Mutating an antibody Fv against a CDGSH zinc finger protein

The target is a bacterial protein containing an iron-binding zinc finger domain of the CDGSH type. Its binding site spans helices and loops, with exposed tryptophan, tyrosine and methionine side chains among acidic and basic residues. All structures and binding effects here are computed rather than measured, so they may be mistaken.

Target sequence: MAGQSPNPSATALTGPTTSTGKSSPARTRPLNAVTLTSATGVTIYDDRSRCAHSGNCTDNLASVFRMGTEPWIDARGAPVADVIRVVKTCPSGALSYTTEAGGEPEEGKRGPRVTVAVDAPYHTRGVQIVSGDGEPYDLRERQTLCRCGGSRNKPFCDGTHWYIGFKHQMGDANSKK

Starting Fv: VH: EVQLVESGGGLVQPGGSLRLSCAASEFTLSTYWMSWVRQAPGKGLEWVSVINGRGSTFYADSVKGRFTISRDSSKNTLYLQMNSLRAEDTAVYYCARTESRPVFAYWGQGTLVTVSS VL: DIQMTQPPSPLFASVGDRVTITCRASQSINSYLAWYQQKPGKAPKLLIYKASNLLSGVPSRFSGSGSETEFTLTISSLQPDDFATYYCQQNYGYPTTFGQGTKVEIK

In silico complex, binder last:
Amino acid sequence: MAGQSPNPSATALTGPTTSTGKSSPARTRPLNAVTLTSATGVTIYDDRSRCAHSGNCTDNLASVFRMGTEPWIDARGAPVADVIRVVKTCPSGALSYTTEAGGEPEEGKRGPRVTVAVDAPYHTRGVQIVSGDGEPYDLRERQTLCRCGGSRNKPFCDGTHWYIGFKHQMGDANSKK
Amino acid sequence: EVQLVESGGGLVQPGGSLRLSCAASEFTLSTYWMSWVRQAPGKGLEWVSVINGRGSTFYADSVKGRFTISRDSSKNTLYLQMNSLRAEDTAVYYCARTESRPVFAYWGQGTLVTVSS
Amino acid sequence: DIQMTQPPSPLFASVGDRVTITCRASQSINSYLAWYQQKPGKAPKLLIYKASNLLSGVPSRFSGSGSETEFTLTISSLQPDDFATYYCQQNYGYPTTFGQGTKVEIK
């Protein structure tokens, strides 16, 4: 779970499509990587450098996210609603989308969230990540933060957690539920 | 189409070293997770090592400390440096592109390493 | 490590037969299982991942099923091109591991 092909996009200010903002921490790859265009009015953006290897895409919509085929994304392979639903499950924002109505909704307006997923990085939604010197990383609606300590792309997850056998342990704060 | 071509296999004595290469075409190797998978003659498959898109490396216990996976982005080439070779390292070594969770959709043709006196 | 066990080889079959190959995991692996075909002198070819997802370009006579610890690959009507060795692979737990293979041979 993690790793990489690589793109930020023209819609970075509204979501995790490619990033356009200035960032003090170095980017690991160019903003303008792979862009796919749908005949159905959805465009899928694929930033391989952000991929955490969750497998949610190929596991749950193989007609669109086609393992073993190049190009591996066919946006026409399912109804737009199914494409959007599955893209939104990409925890790192390596996959993102736009429609003719615009980019991804700002779900963080209902309040930012950090989810502590089982055996996985921290999943963030609507959270701005800021370096210790005050400079923001590129804004994305969905991001993953290293929890296992092994990422070489800190603060972000690079998939190392699976390969070092990182295991979720519930703290005593959750024992009352 | 995606292609992976291994080279560098051969006959080597126990304790010796070899470096395997895997040239990739039609994709940028450094943006994908890349693995070595080996198959002893007449036997099944064994995952050996992976390098992720950020350069993190992981190894099967059977090769840890003896093998080093690396890549050269300018040559679009993956490497496996194999040191302190043992007879049980005798195998065909495959280079494979590693998809989400390690599953291998693209393989090279393999290169044979024989460790024998 | 998670052990993957396949039945003893070879499995003898004739063209047109329905062939079922089983794979058992030493612990639950959810559905994180893949199937590969390998012919002599060739690299393995991925057929199925996540137990039942068929790769594009793989004939529809191949199917996969199962979950947890018991998995099957089925060839609904064996063709001459299908005589090969078949491997299962778990990708649930580190490290990923393979079964020993099941060779399908002509009867």

Numbering is sequential along each chain. Binder residues carry VH or VL, and unlabelled residues belong to the target. Each variant is built on the working design, the best so far.

Q: VH F58 rests against T160, Y163 and I164, and VH R97 forms a salt bridge with E70. What's the likely effect of VH F58I with VH R97I?

A: Likely a gain in binding, and both mutations enter the working design. VH I58 keeps only Y163, which VH W47 now also meets, and the salt bridge disappears. These contacts do not readily explain the gain.

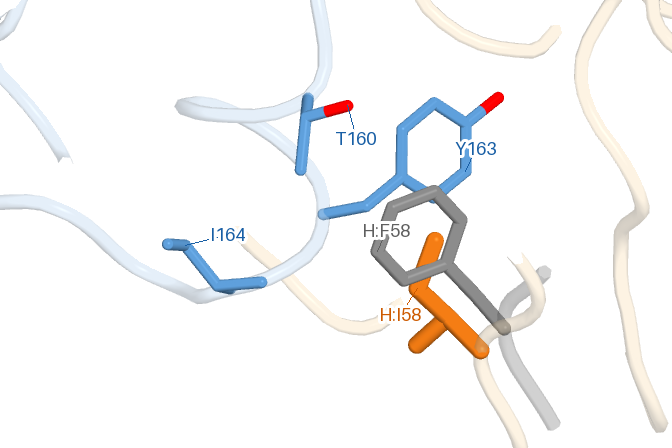
VH F58I beside target T160, Y163 and I164, with the old side chain gray, the new one orange and target residues blue. The close-ups each come from a single predicted structure, whose polar contacts are dashed; the text goes by what most predictions agree on, which may be fewer bonds.

Q: VH S56 grazes G150, R152, D158 and T160, while VH Y106 hydrogen-bonds to the G68 and T69 backbones. Does VH S56R with VH Y106R raise binding?

A: It is predicted to, and both are kept. VH R56 lies against R152 and T160, and VH R106 touches G68 without those hydrogen bonds. The longer reach of VH R56 may outweigh repulsion from R152, though either mutation could be responsible.

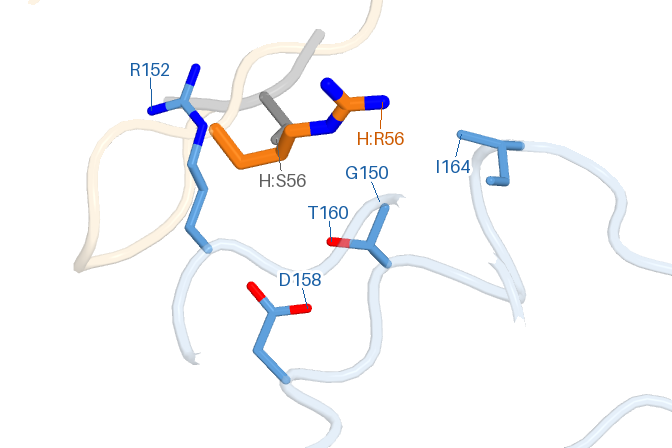
VH S56R with target G150, R152, D158 and T160.

Q: VL K50 touches D59, and VL Y94 sits against W162 and Y163. Is the variant with VL K50P and VL Y94L a poorer binder than the working design?

A: Yes, a poorer one in the model, so it is dropped. The leucine keeps both aromatic partners and adds I164, but the proline scarcely reaches D59 and the Fv shifts. Removing a positive charge beside that aspartate may be costly.

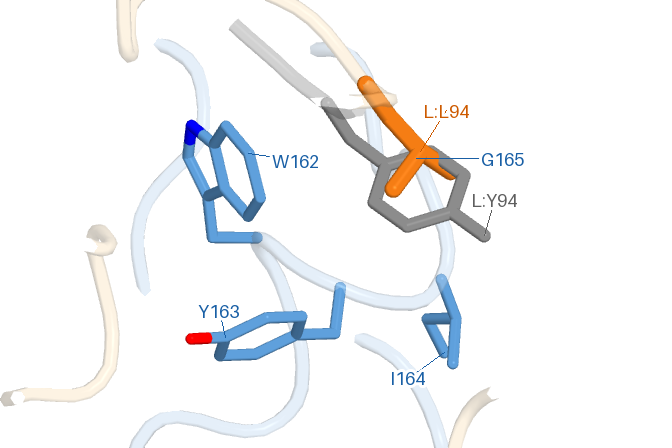
VL Y94L with target W162, Y163 and I164.

Q: VH W33 hydrogen-bonds to H53 and contacts D158, G159 and Y163, while VH S100 only brushes H53, G55, M67 and Y163. How do VH W33F and VH S100P alter recognition?

A: Predicted recognition is essentially unchanged, and neither is kept. Phenylalanine retains most of the packing but cannot form the hydrogen bond. Proline fits closer to H53 and G55, perhaps compensating.

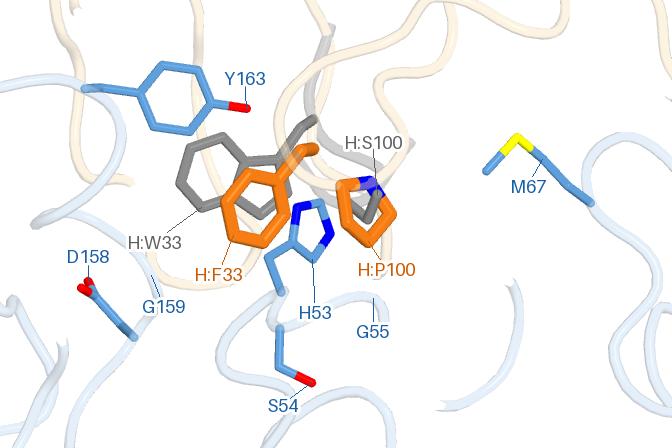
VH W33F and VH S100P with target H53, G55, G159 and Y163.

Q: VH E99 lies against M67, and VL S56 grazes T69. Is the Fv a worse binder after VH E99R and VL S56T?

A: No, it is expected to bind about the same, so the working design stands. The arginine pairs with E70, touches W72 and bonds to H53 through its backbone, while the threonine has no lasting contact. Repulsion from nearby R48 may cancel the gains.

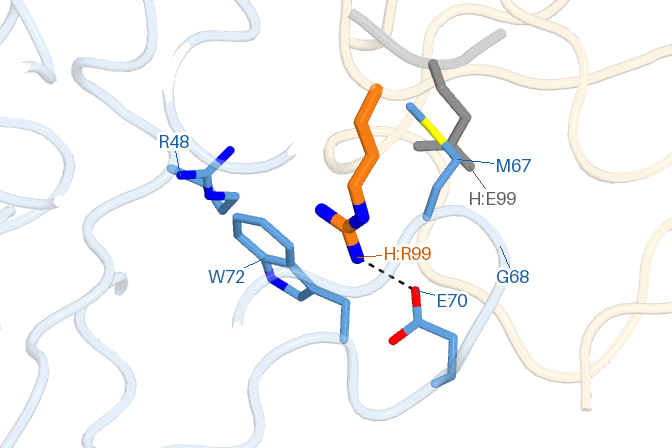
VH E99R with target R48, M67, E70 and W72.

Q: VH R54 lies along R152 and hydrogen-bonds to N153, and the VL Y92 backbone bonds to W162. How would you characterise the impact of VH R54I and VL Y92A on the bound state?

A: The modelled bound state is greatly destabilised, and both are discarded. Isoleucine still meets R152 and N153, but both hydrogen bonds go. Its branched shape may fit poorly, or the tyrosine may have braced its loop against W162.

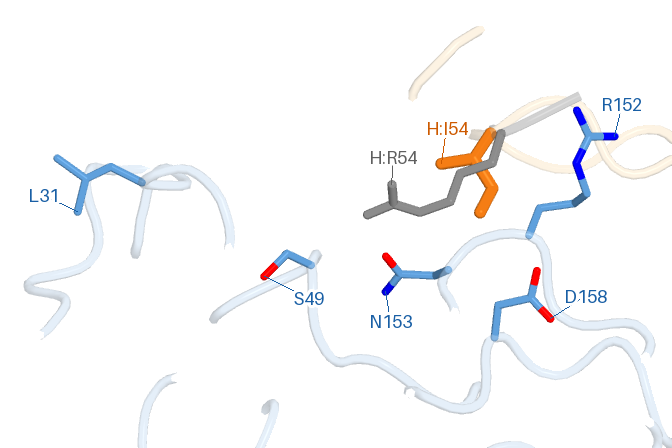
VH R54I with target R152 and N153.

Q: VH N52 hydrogen-bonds to D158, and VH R106 touches G68. What's the likely effect of VH N52D with VH R106K?

A: Likely a large loss in binding, so neither is kept. Lysine still touches G68, but the aspartate leaves D158 for Y163 and the Fv moves. Repulsion between the two aspartates is a plausible cause.

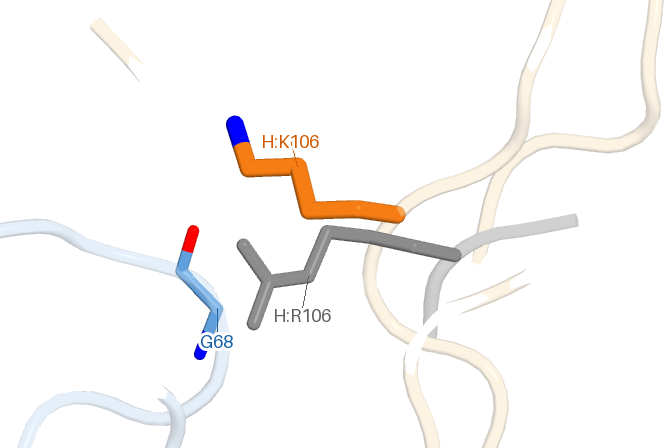
VH R106K with target G68.

Q: VH N52 bonds to D158, and VL G93 brushes W162. Does VH N52T with VL G93D raise binding?

A: It doesn't; predicted binding is flat, and the working design stays. Threonine has no stable contact, VL D93 forms a salt bridge with K167, and the Fv repositions. The D158 bond therefore seems dispensable, or replaceable by the new bridge.

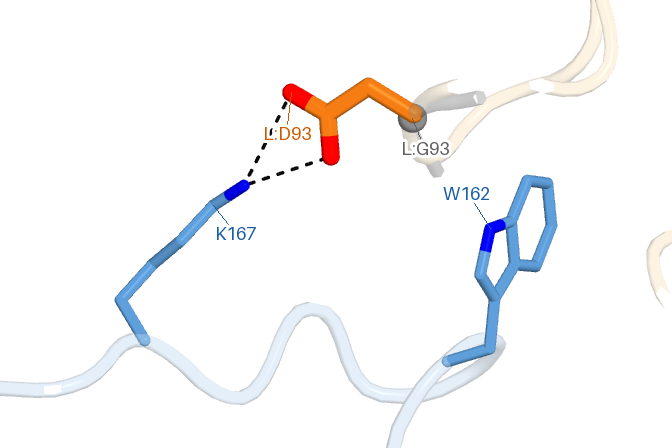
VL G93D with target W162 and K167.

Q: VH T28 has no lasting target contact, while VH R56 lies against R152 and T160. Is the variant with VH T28I and VH R56W a poorer binder?

A: Yes, it is predicted to be far poorer and is dropped. Isoleucine also finds no partner. Tryptophan keeps the arginine's neighbours, but the Fv shifts, parting VH W47 from Y163 and VH P102 from W162. The rigid ring may be hard to accommodate.

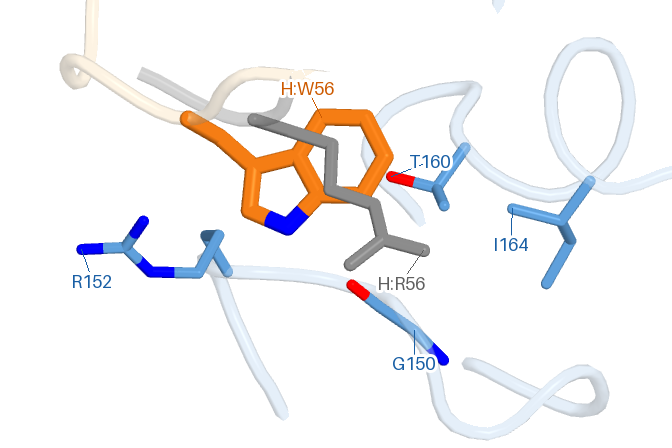
VH R56W with target R152 and T160.

Q: In CDR-H3, VH R101 rests on W162, and VH A105 grazes M67 and G68. How do VH R101H and VH A105Q alter recognition?

A: Computed recognition worsens sharply, and neither is kept. Histidine retains W162 and bonds to the S54 backbone, while glutamine bonds to the G68 backbone. VH W47 loses Y163 and VH R106 loses G68, but the contacts leave so large a drop unexplained.

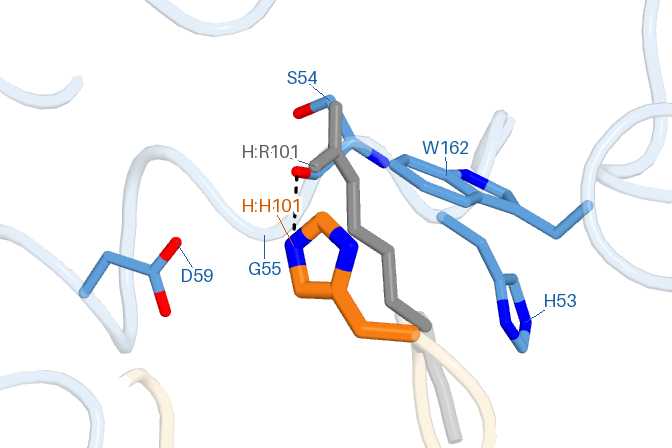
VH R101H with target S54, G55 and W162.

Q: VH R54 contacts R152 and N153, and VH S100 sits loosely near H53 and G55. Is the Fv a worse binder after VH R54G and VH S100P?

A: No, modelled binding is about the same, and the working design stands. Glycine gives up the N153 bond and VH W33 loses its H53 bond, while proline settles against H53 and G55. Either the arginine contributes little or the proline offsets its removal.

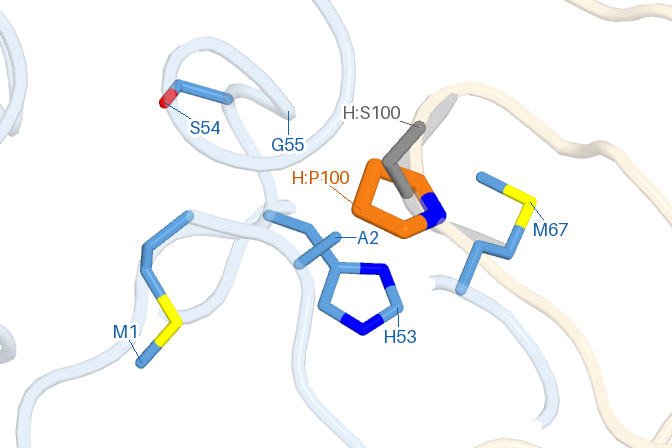
VH S100P with target H53 and G55.

Q: VH R54 touches R152 and bonds to N153, while VH I97 has no stable target partner. What impact do VH R54Y and VH I97R have on the bound state?

A: The predicted bound state is stabilised, and both enter the working design. Tyrosine preserves those contacts, reaches L31 and hydrogen-bonds to the R29 and S49 backbones. The restored VH R97 pairs with E70 again. Both the polar ring and the charge pair plausibly help, but their shares are unknown.

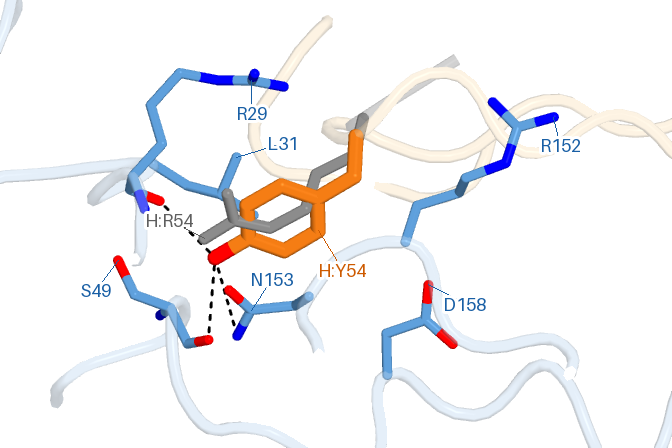
VH R54Y with target R29, L31, S49, R152 and N153.

Q: VH I58 touches Y163, and VL Y94 touches W162 and Y163. What's the likely effect of VH I58W with VL Y94F?

A: Likely a large loss in binding, and both are discarded. The new rings keep those partners and tryptophan adds T160, but VH T31 loses L31 and R48, and VH W33 loses its bond to the D158 backbone. Extra bulk or the missing hydroxyl may disturb the wider fit.

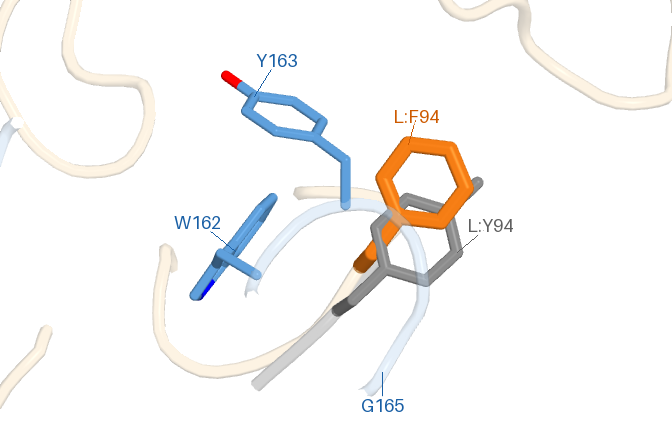
VL Y94F with target W162 and Y163.

Q: VH S100 brushes H53 and G55, while framework residue VL Y49 contacts M67 and bonds to the T58 backbone. Does VH S100V with VL Y49P raise binding?

A: It doesn't; computed binding is flat, and neither is kept. Valine fits against H53, G55 and M67, while proline holds M67 but loses T58. The added packing may balance that loss.

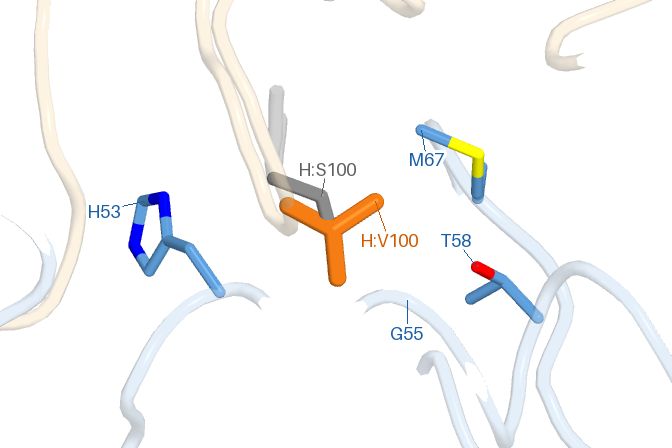
VH S100V with target H53, G55 and M67.

Q: VH G53 grazes L31, and VH T98 grazes Y163. Is the variant with VH G53Y and VH T98S a poorer binder?

A: Yes, it is predicted to be poorer and is dropped. Tyrosine bonds to N32 and meets R48 and S49, while serine just reaches H53. VH T31 loses L31 and R48, suggesting that the ring displaces existing contacts.

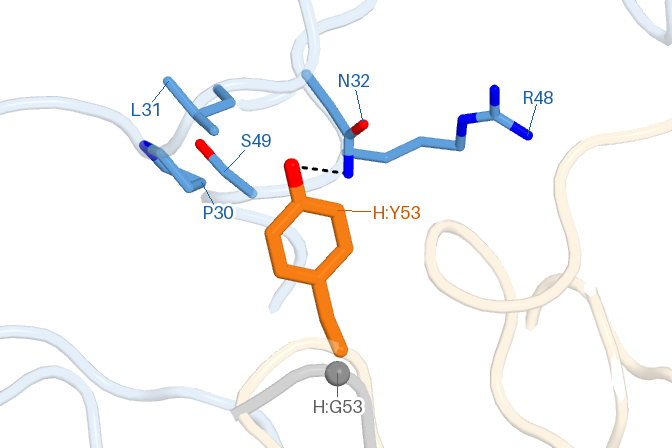
VH G53Y with target L31, N32, R48 and S49.

The best design overall carries VH R54Y, VH S56R, VH F58I and VH Y106R, and is predicted to bind far better than the start.

Final Fv: VH: EVQLVESGGGLVQPGGSLRLSCAASEFTLSTYWMSWVRQAPGKGLEWVSVINGYGRTIYADSVKGRFTISRDSSKNTLYLQMNSLRAEDTAVYYCARTESRPVFARWGQGTLVTVSS VL: DIQMTQPPSPLFASVGDRVTITCRASQSINSYLAWYQQKPGKAPKLLIYKASNLLSGVPSRFSGSGSETEFTLTISSLQPDDFATYYCQQNYGYPTTFGQGTKVEIK

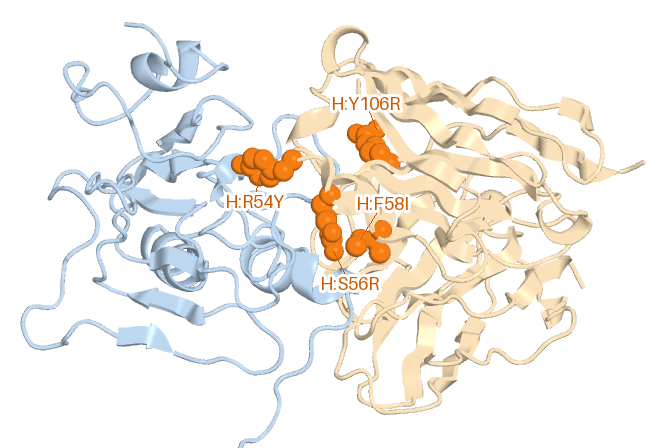
The final complex, with the target pale blue, the binder pale orange and side chains that differ from the start as orange spheres.

The predictions favor aromatic and nonpolar cover for W162 and Y163, supplied by VH W33, VH V50, VH I58, VH P102 and VL Y94, and for M67, supplied by VH V103, VL Y49 and VL L55. Around these patches, they favor a hydrogen-bonding ring at VH 54, arginines at VH 56 and VH 106, and positive charges at VH 97 and VL 50 facing E70 and D59.

They disfavor an acid at VH 52 beside D158, tryptophan at VH 56 or VH 58, and a large ring at VH 53, and they suggest leaving VH R101, VH A105, VL Y92 and VL Y94 alone. Because the mutations come in pairs, each single-position preference is an inference.